The binder, an antibody Fv, covered a patch of strands and adjoining loops on an Ig-like domain-containing protein from Nonomuraea. All structures and effects described here came from prediction and may not reflect real binding.

Target: MVGWCIAVLGAAMLAAPSTQAAGGYICVTGEFSQGRVSAENCAGNGLRDVTVIIWYGDAGTYTCRNATFYPLASHLEATGCAV

Starting design: VH: DVQLQESGPSLVKPSQTLSLTCSVTGDSITSGFWSWIRKFPGNRLEYMGFVTSRGNTDYNPSLKSRISITRDTSKNQYYLDLNSVTTEDTATYYCANTFRGYWGQGTLVTVSA VL: DIVLTQSPATLSVTPGNSVSLSCRASQSILSILHWYQQKSHESPRLLIKYASTLESGIPSRFSGSGSGTDFTLSINSVETEDFGMYFCQQLLSPPPTFGGGTKLEIK

Co-folded model of the target and the binder:
């Protein structure tokens, strides 16, 4: 079973495909290459099936299957990403 | 609880620099984005800019080189400097973290001779 | 800049009735839109995130809908405490921009 809506790190929640918009990030800068996003100065939450918005750099909106957020650095690494 | 509080002068003369302080309690300004927003007479809101967790800034192009947002992480404060003000800069100024929905109470700054 | 147009500018309603407030974007903002309430002499209060997600602590009579360019804030059975200004904000593209607001007032 794949978890579709986890809004808080460490809290496991098994759900149908999520209708909630809670899983997402807005980032000041970022790069997209080969299905991966590496982004800086991000705010947001979510581990799976997140929307990632990049304002500058490879600007755009990405849907990513997996995300790891590093809160001290405000850095996001996301994978399984598509435009 | 996170609280934001604006402080600074309520009256500034044209051509001077408007300088405001936002004091933040309950969260660190090295986490998230910390913004300045103003509300003009007539209720128009304008996003002015922010400083990031790492100290980078992003400014509304309409304010171009007139604006500077800085911070002091040891005091957990961030600042607005708006140069060369005119009466059109009269507004209520808010500090905010709009990603988290936190706003200060606002401070009215009047630009008048 | 992405322009948000709110309508109507003023909405008069009798408490107990339901209302809908409109926010229209000049280009698609997907669902990246927040709704705020600002009562007299108070700071803005976040009501709705991402078009439809109710912020914690906000009464369930508030709801949001829409995507793309057309967004709606609905208040089911307006209470006297709900009167004030309502703003939408987009965060998809810098600079973040706000709508001109809708004043909700007693009829």
């Amino acid at each position: 079973m794949v978890g579709w809506c986890i809004a808080v790190l460490g809290a496991a929640m098994l759900a149908a495909p999520s209708t909630q918009a809670a899983g997402g990030y807005i980032c000041v800068t970022g790069e997209f290459s080969q299905g991966r996003v590496s982004a800086e100065n991000c705010a947001g939450n979510g581990l799976r099936d997140v929307t990632v918005i990049i304002w500058y750099g490879d600007a755009g909106t990405y849907t990513c299957r997996n995300a790891t957020f590093y809160p001290l650095a405000s850095h996001l690494e996301a994978t399984g990403c598509a435009v | 609880d996170v609280q934001l509080q604006e402080s600074g002068p309520s009256l500034v003369k044209p051509s001077q620099t408007l300088s405001l302080t936002c004091s933040v309690t309950g969260d660190s300004i090295t986490s998230g984005f910390w913004s300045w927003i103003r509300k003009f007479p007539g209720n128009r809101l304008e996003y002015m800019g922010f400083v990031t967790s790492r100290g980078n800034t992003d400014y509304n192009p309409s304010l171009k080189s007139r604006i500077s947002i800085t911070r002091d992480t040891s005091k957990n404060q961030y600042y607005l400097d708006l140069n060369s003000v005119t009466t059109e800069d009269t507004a209520t100024y808010y500090c905010a973290n709009t990603f988290r929905g936190y706003w200060g109470q606002g401070t009215l700054v009047t630009v008048s001779a | 800049d992405i322009v948000l147009t709110q309508s109507p500018a003023t909405l008069s309603v009798t408490p107990g009735n339901s209302v809908s407030l409109s926010c229209r974007a000049s280009q698609s903002i997907l669902s990246i839109l927040h709704w705020y309430q600002q009562k007299s002499h108070e700071s803005p209060r976040l009501l709705i995130k991402y078009a439809s997600t109710l912020e914690s602590g906000i009464p369930s009579r508030f709801s949001g809908s829409g995507s793309g360019t057309d967004f709606t804030l609905s208040i089911n059975s307006v209470e006297t405490e709900d009167f004030g200004m309502y703003f939408c904000q987009q965060l998809l593209s810098p600079p973040p921009t706000f709508g001109g607001g809708t004043k909700l007032e007693i009829k």

Numbering is sequential along each chain. Binder residues are marked HC (heavy chain) or LC (light chain), and unmarked residues are the target's. The patch included strand residues Ile26, Val28 and Ile53 and loop residues Trp55 and Tyr56. Each round mutated the best design so far, the incumbent.

## Round 1: HC 99

Lysine was tried in place of HC Phe99, which rested against Ile26, Ala43 and Trp55 from CDR-H3. Following this mutation, the target was predicted to be bound worse than by the incumbent. No reliable pose emerged, probably because a charged, flexible chain suited this nonpolar patch poorly.

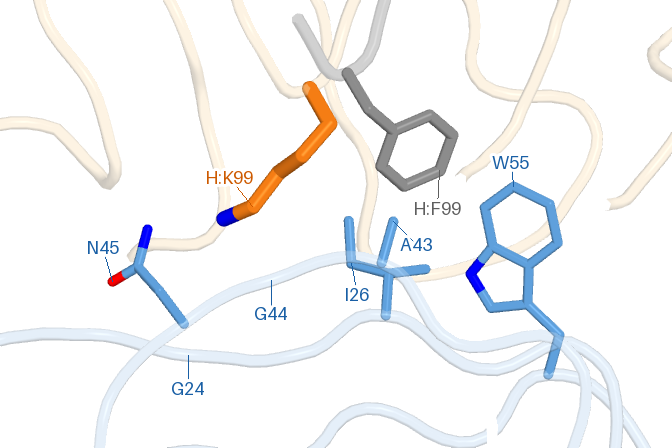
Lysine in place of HC Phe99 near Ile26, Ala43 and Trp55, with the old side chain gray, the new one orange and target residues blue. Dashes in these pictures mark polar contacts in a single prediction; the text counts only contacts that most of the models share.

## Round 2: HC 56, LC 50 and 92

Arginine went in place of HC Asn56, which had no consistent contact, proline in place of LC Tyr50, which touched Ala21, and phenylalanine in place of LC Leu92, which met Ile53 and made a backbone hydrogen bond to Trp55. The modelled interaction was strengthened, and this variant became the incumbent.

HC Arg56 reached Thr29, LC Pro50 made no lasting contact, and LC Phe92 kept Ile53 without the hydrogen bond. The HC Gly32 backbone gained a bond to Ser74. No single mutation could be credited.

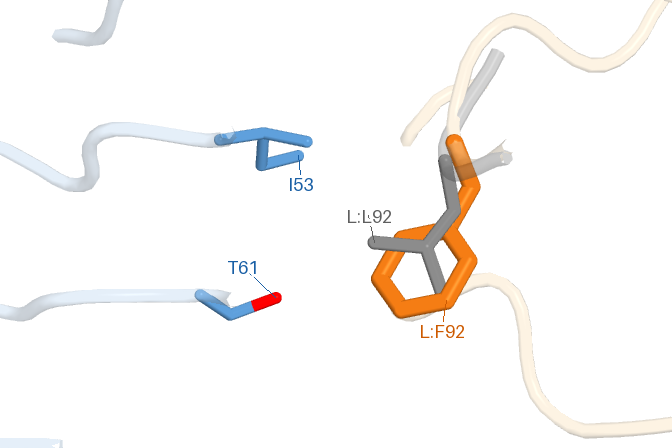
Phenylalanine in place of LC Leu92, near Ile53 and Thr61.

## Round 3: LC 96

Leucine was tried in place of LC Pro96, which lay against Trp55 in CDR-L3. For predicted binding, this was strongly detrimental. The complex could not be placed with confidence. Proline's rigidity may have mattered in this particular design, but the contacts gave no explanation.

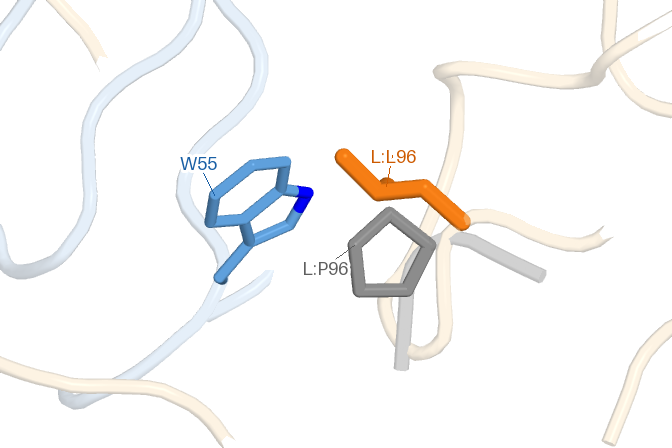
Leucine in place of LC Pro96, beside Trp55.

## Round 4: HC 50, LC 92 and 94

This round put arginine in place of HC Phe50 (touching Val28 and Trp55), valine in place of LC Phe92 (Ile53), and aspartate in place of LC Pro94 (Trp55 and Tyr56). Modelled with the target, the variant seemed a much weaker binder. Its pose was uncertain, plausibly because charges had replaced nonpolar partners of Trp55.

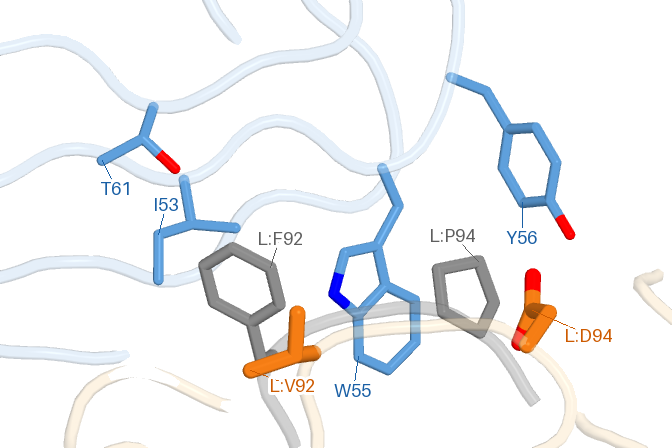
Valine in place of LC Phe92 and aspartate in place of LC Pro94, overlaid on the earlier pose near Ile53, Trp55 and Tyr56.

## Round 5: LC 92

Tryptophan went in place of LC Phe92, the neighbour of Ile53. The variant was expected to fall far short of the incumbent. No dependable pose was found. Since leucine and phenylalanine had both fitted, the larger indole was perhaps too bulky.

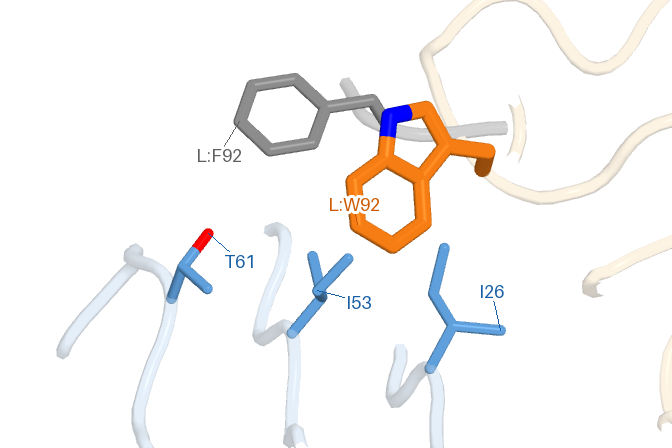
Tryptophan in place of LC Phe92, near Ile26, Ile53 and Thr61.

## Round 6: HC 32 and LC 93

Threonine went in place of HC Gly32, whose backbone bonded to Ser74, and tryptophan in place of LC Ser93, which grazed Trp55. Afterwards, the target was predicted to be bound far worse. The binding mode was unresolved, and either enlargement might have crowded the interface.

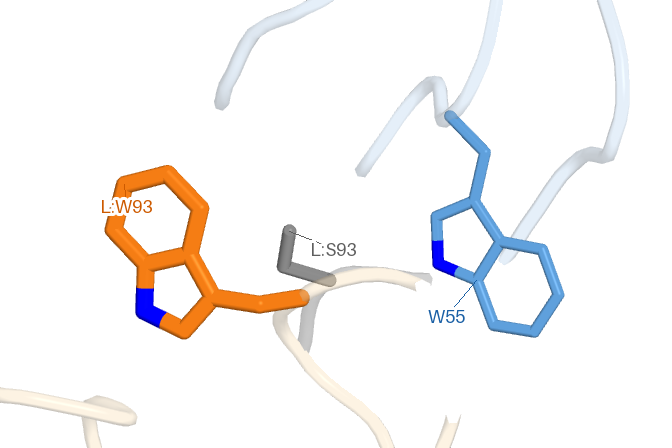
Tryptophan in place of LC Ser93, overlaid on the earlier pose beside Trp55.

## Round 7: HC 33, LC 93 and 94

The mutations were tyrosine in place of HC Phe33 (against Val28 and Trp55), threonine in place of LC Ser93 (grazing Trp55), and lysine in place of LC Pro94 (against Trp55 and Tyr56). The computed interaction was greatly weakened, with no trustworthy pose. Burying a hydroxyl or a charge could have been costly, though neither was tested alone.

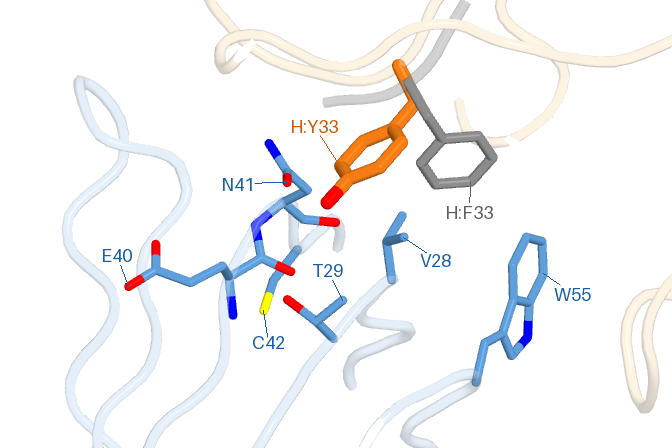
Tyrosine in place of HC Phe33, overlaid on the earlier pose near Val28, Asn41 and Trp55.

## Round 8: HC 33 and 53, LC 96

Leucine went in place of HC Phe33 (on Val28 and Trp55), arginine in place of HC Ser53 (brushing Asn41), and aspartate in place of LC Pro96 (on Trp55). For modelled binding, the combination was highly detrimental. No pose was convincing. A carboxylate against Trp55 was one possible cause, and the lost aromatic ring another.

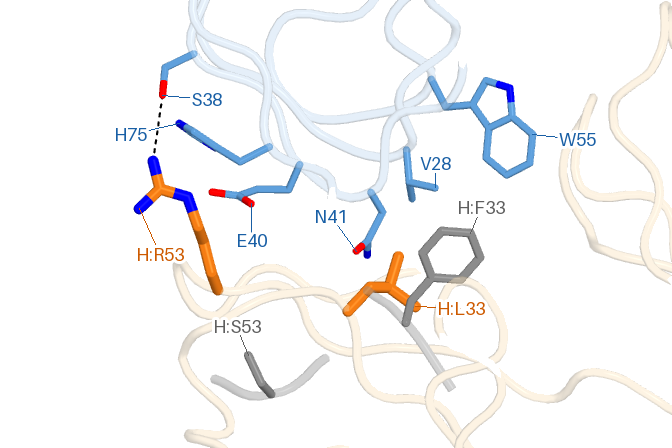
Leucine in place of HC Phe33 and arginine in place of HC Ser53, near Val28, Glu40, Asn41 and Trp55.

## Round 9: HC 58

Asparagine was tried in place of HC Asp58, which lay against Tyr56 in CDR-H2 and hydrogen-bonded to it. In the model, this variant appeared a far weaker binder, and it had no reliable pose. The two side chains are similar in shape, so the carboxylate, a stronger hydrogen-bond acceptor, probably mattered.

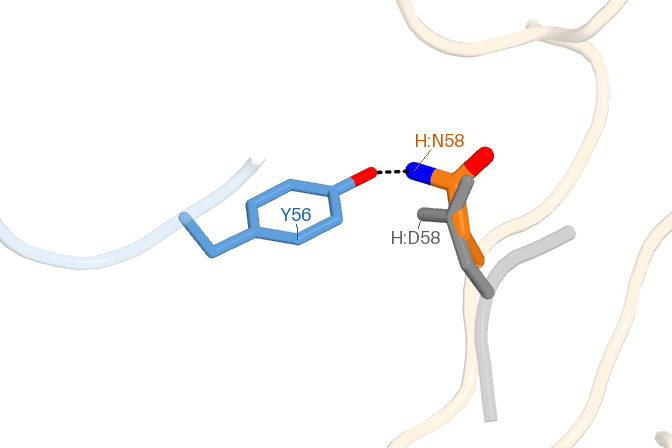
Asparagine in place of HC Asp58, beside Tyr56.

## Round 10: LC 32

Alanine went in place of LC Ile32, which touched Ile53 from CDR-L1. The variant was expected to surpass the incumbent by a wide margin, and it took over.

LC Ala32 only skimmed Ile26 and Ile53, but LC Leu30 now reached Ile53 and LC Leu91 reached Ile26. HC Gly32 lost its bond to Ser74, and HC Thr52 its packing against Asn41. Removing bulk apparently let neighbouring leucines settle onto the hydrophobic strands.

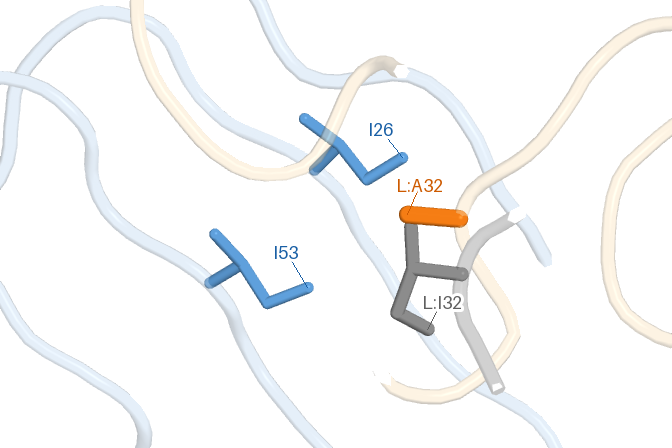
Alanine in place of LC Ile32, near Ile26 and Ile53.

## Round 11: HC 99 and LC 50

Tryptophan went in place of HC Phe99 (on Ile26, Val28, Ala43 and Trp55), and valine in place of LC Pro50 (grazing Ile26). Following these mutations, the target was predicted to be bound much worse.

HC Trp99 missed Val28, and LC Val50 had no steady partner. HC Arg56 gained Thr29, but HC Ser53 lost its hydrogen bond to Asn41 and LC Leu91 left Ile26. The larger ring may have displaced its neighbours.

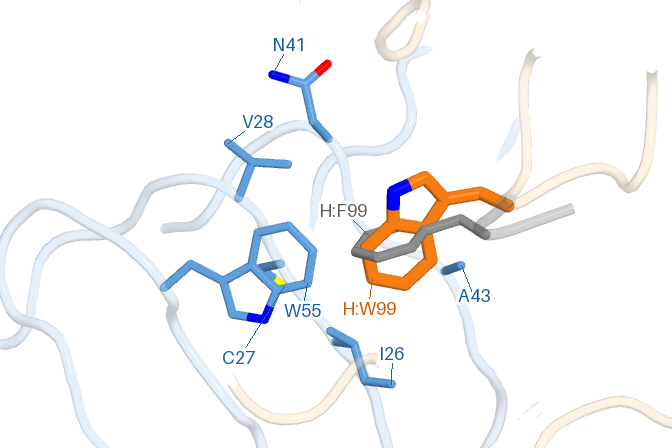
Tryptophan in place of HC Phe99, near Ile26, Val28, Ala43 and Trp55.

## Round 12: HC 52, LC 50 and 96

This round put valine in place of HC Thr52 (brushing Val28 and Asn41), tyrosine in place of LC Pro50 (grazing Ile26), and leucine in place of LC Pro96 (on Trp55). The modelled interaction was roughly preserved, so the incumbent stayed.

HC Val52 met Asn41, LC Tyr50 met Trp4, and LC Leu96 kept Trp55, while LC Leu91 lost Ile26. Gains and losses may have cancelled. Unlike in round 3, leucine was tolerated at LC 96, suggesting that its effect depended on the surrounding sequence.

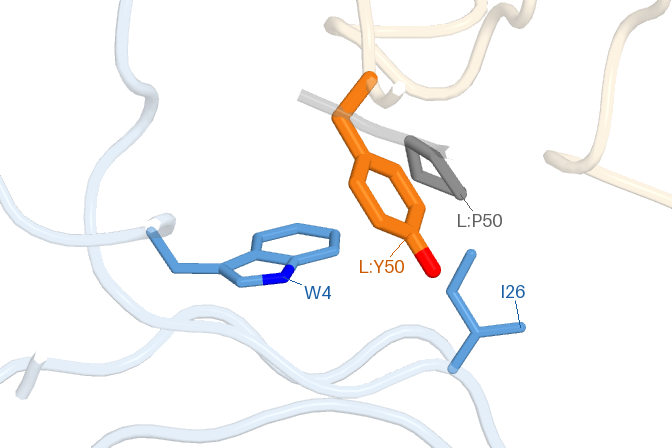
Tyrosine in place of LC Pro50, near Trp4 and Ile26.

## Round 13: HC 56 and 100, LC 91

Lysine went in place of HC Arg56 (against Tyr56), leucine in place of HC Arg100 (hydrogen-bonded to Ser74), and isoleucine in place of LC Leu91 (on Ile26, with a backbone bond to Trp55). For predicted binding, the set was strongly detrimental.

The pose shifted, both new HC residues lost steady contact, and LC Ile91 kept only the backbone bond. HC Ser53 also lost Asn41, HC Phe99 lost Trp55, and LC Leu30 lost Ile53. The arginines may have helped hold the orientation.

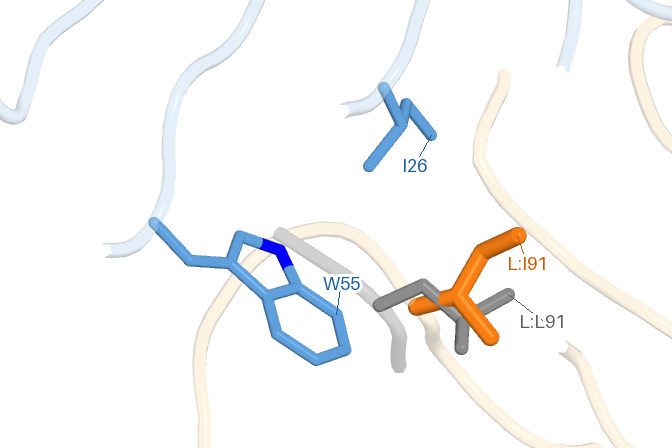
Isoleucine in place of LC Leu91, near Ile26 and Trp55.

## Round 14: HC 32 and 50

Alanine went in place of HC Gly32, whose backbone now bonded to Asn41, and leucine in place of HC Phe50, which touched Val28 and Trp55. Modelled in complex, the variant seemed a stronger binder and became the incumbent.

HC Ala32 merely brushed Asn41, and HC Leu50 kept only Val28. LC Leu91 gained packing against Trp55, while LC Leu30 left Ile53. The smaller HC Leu50 perhaps let Trp55 settle toward the LC, although neither mutation was isolated.

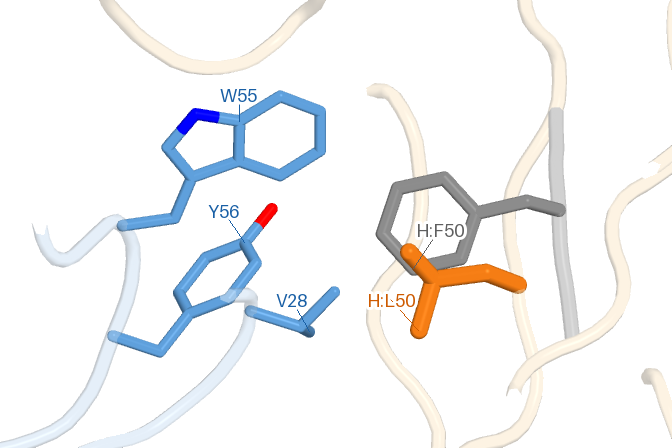
Leucine in place of HC Phe50, near Val28, Trp55 and Tyr56.

## Round 15: LC 91

Isoleucine was tried in place of LC Leu91, which lay against Ile26 and Trp55 and made a backbone bond to the latter. The variant was expected to about equal the incumbent, which was retained. LC Ile91 kept Ile26 and the bond, losing only the packing against Trp55. This tolerance pointed to the HC mutations as the likelier problem in round 13.

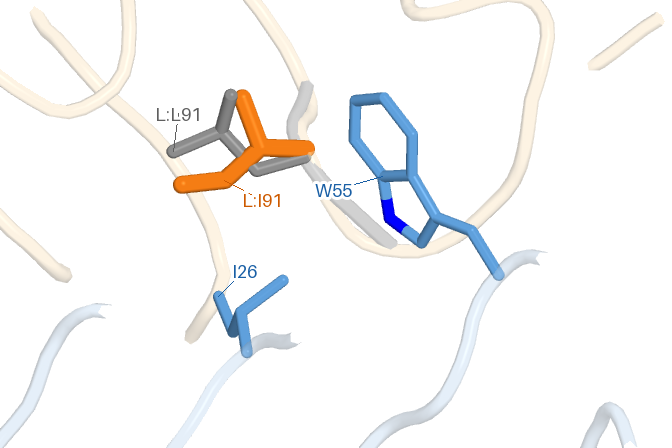
Isoleucine in place of LC Leu91, beside Ile26 and Trp55.

## Round 16: HC 31 and 33, LC 96

Histidine went in place of HC Ser31 (skimming Leu72, Ala73 and Ser74), arginine in place of HC Phe33 (on Val28 and Asn41), and alanine in place of LC Pro96 (on Trp55). The target was then predicted to be bound far worse, without a credible pose. A charge beside Val28 or reduced cover of Trp55 could have contributed.

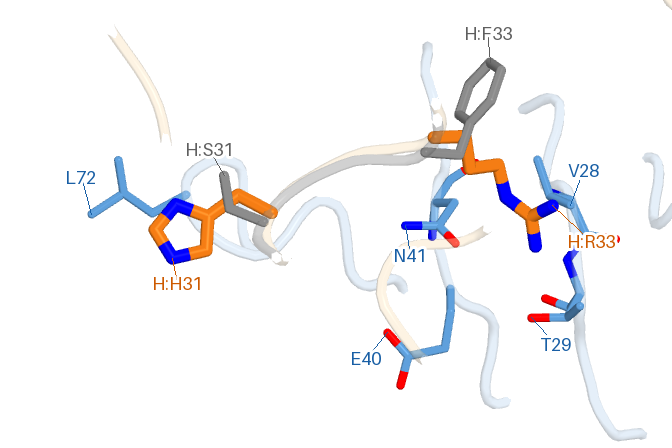
Arginine in place of HC Phe33 and histidine in place of HC Ser31, overlaid on the earlier pose near Val28, Asn41 and Leu72.

## Round 17: HC 52 and LC 96

Serine went in place of HC Thr52, which lightly touched Val28 and Asn41, and leucine in place of LC Pro96, against Trp55. The computed interaction was greatly weakened, and the pose was undetermined. Given round 3, LC Leu96 was a suspect, but round 12 showed that it could be accommodated.

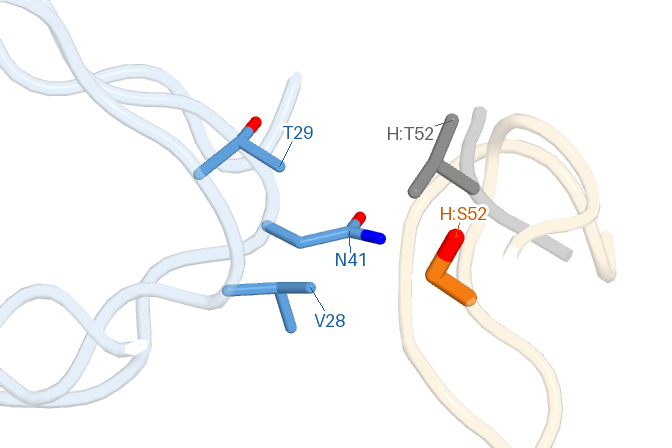
Serine in place of HC Thr52, near Val28, Thr29 and Asn41.

## What the predictions favored

The round 14 design was best overall, with a confidently modelled interface and far better predicted binding than the start. It carried HC Ala32, HC Leu50, HC Arg56, LC Ala32, LC Pro50 and LC Phe92.

Final design: VH: DVQLQESGPSLVKPSQTLSLTCSVTGDSITSAFWSWIRKFPGNRLEYMGLVTSRGRTDYNPSLKSRISITRDTSKNQYYLDLNSVTTEDTATYYCANTFRGYWGQGTLVTVSA VL: DIVLTQSPATLSVTPGNSVSLSCRASQSILSALHWYQQKSHESPRLLIKPASTLESGIPSRFSGSGSGTDFTLSINSVETEDFGMYFCQQLFSPPPTFGGGTKLEIK

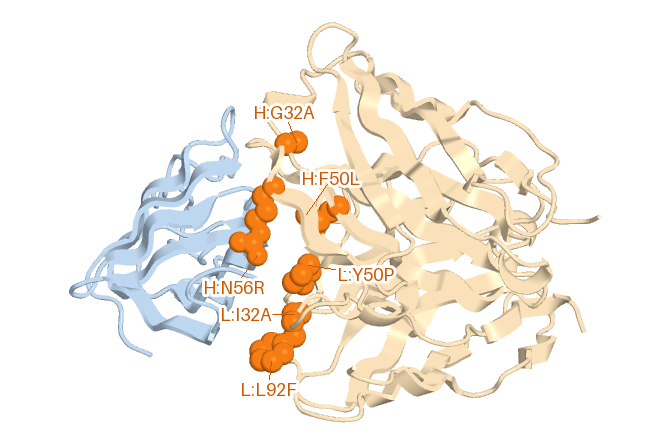
The final complex, with the target pale blue, the binder pale orange and side chains that differ from the start as orange spheres.

The predictions favored a closely fitted nonpolar centre. HC Phe99 spanned Ile26, Val28, Ala43 and Trp55, while HC Phe33 and HC Leu50 covered Val28. LC Pro94, LC Pro96 and an aliphatic residue at LC 91 surrounded Trp55, and LC Phe92 met Ile53. A small side chain at LC 32 gave the clearest single improvement.

Around the rim, the model favored polar partners: HC Ser53 for Asn41, HC Arg54 in a salt bridge with Glu40, HC Arg100 for Ser74, and HC Arg56 and HC Asp58 against Tyr56.

The predictions argued against charges in the nonpolar centre, tryptophan at LC 92 and probably HC 99, and asparagine at HC 58. Replacing LC Pro96 was usually unfavorable, though mostly tested alongside other mutations.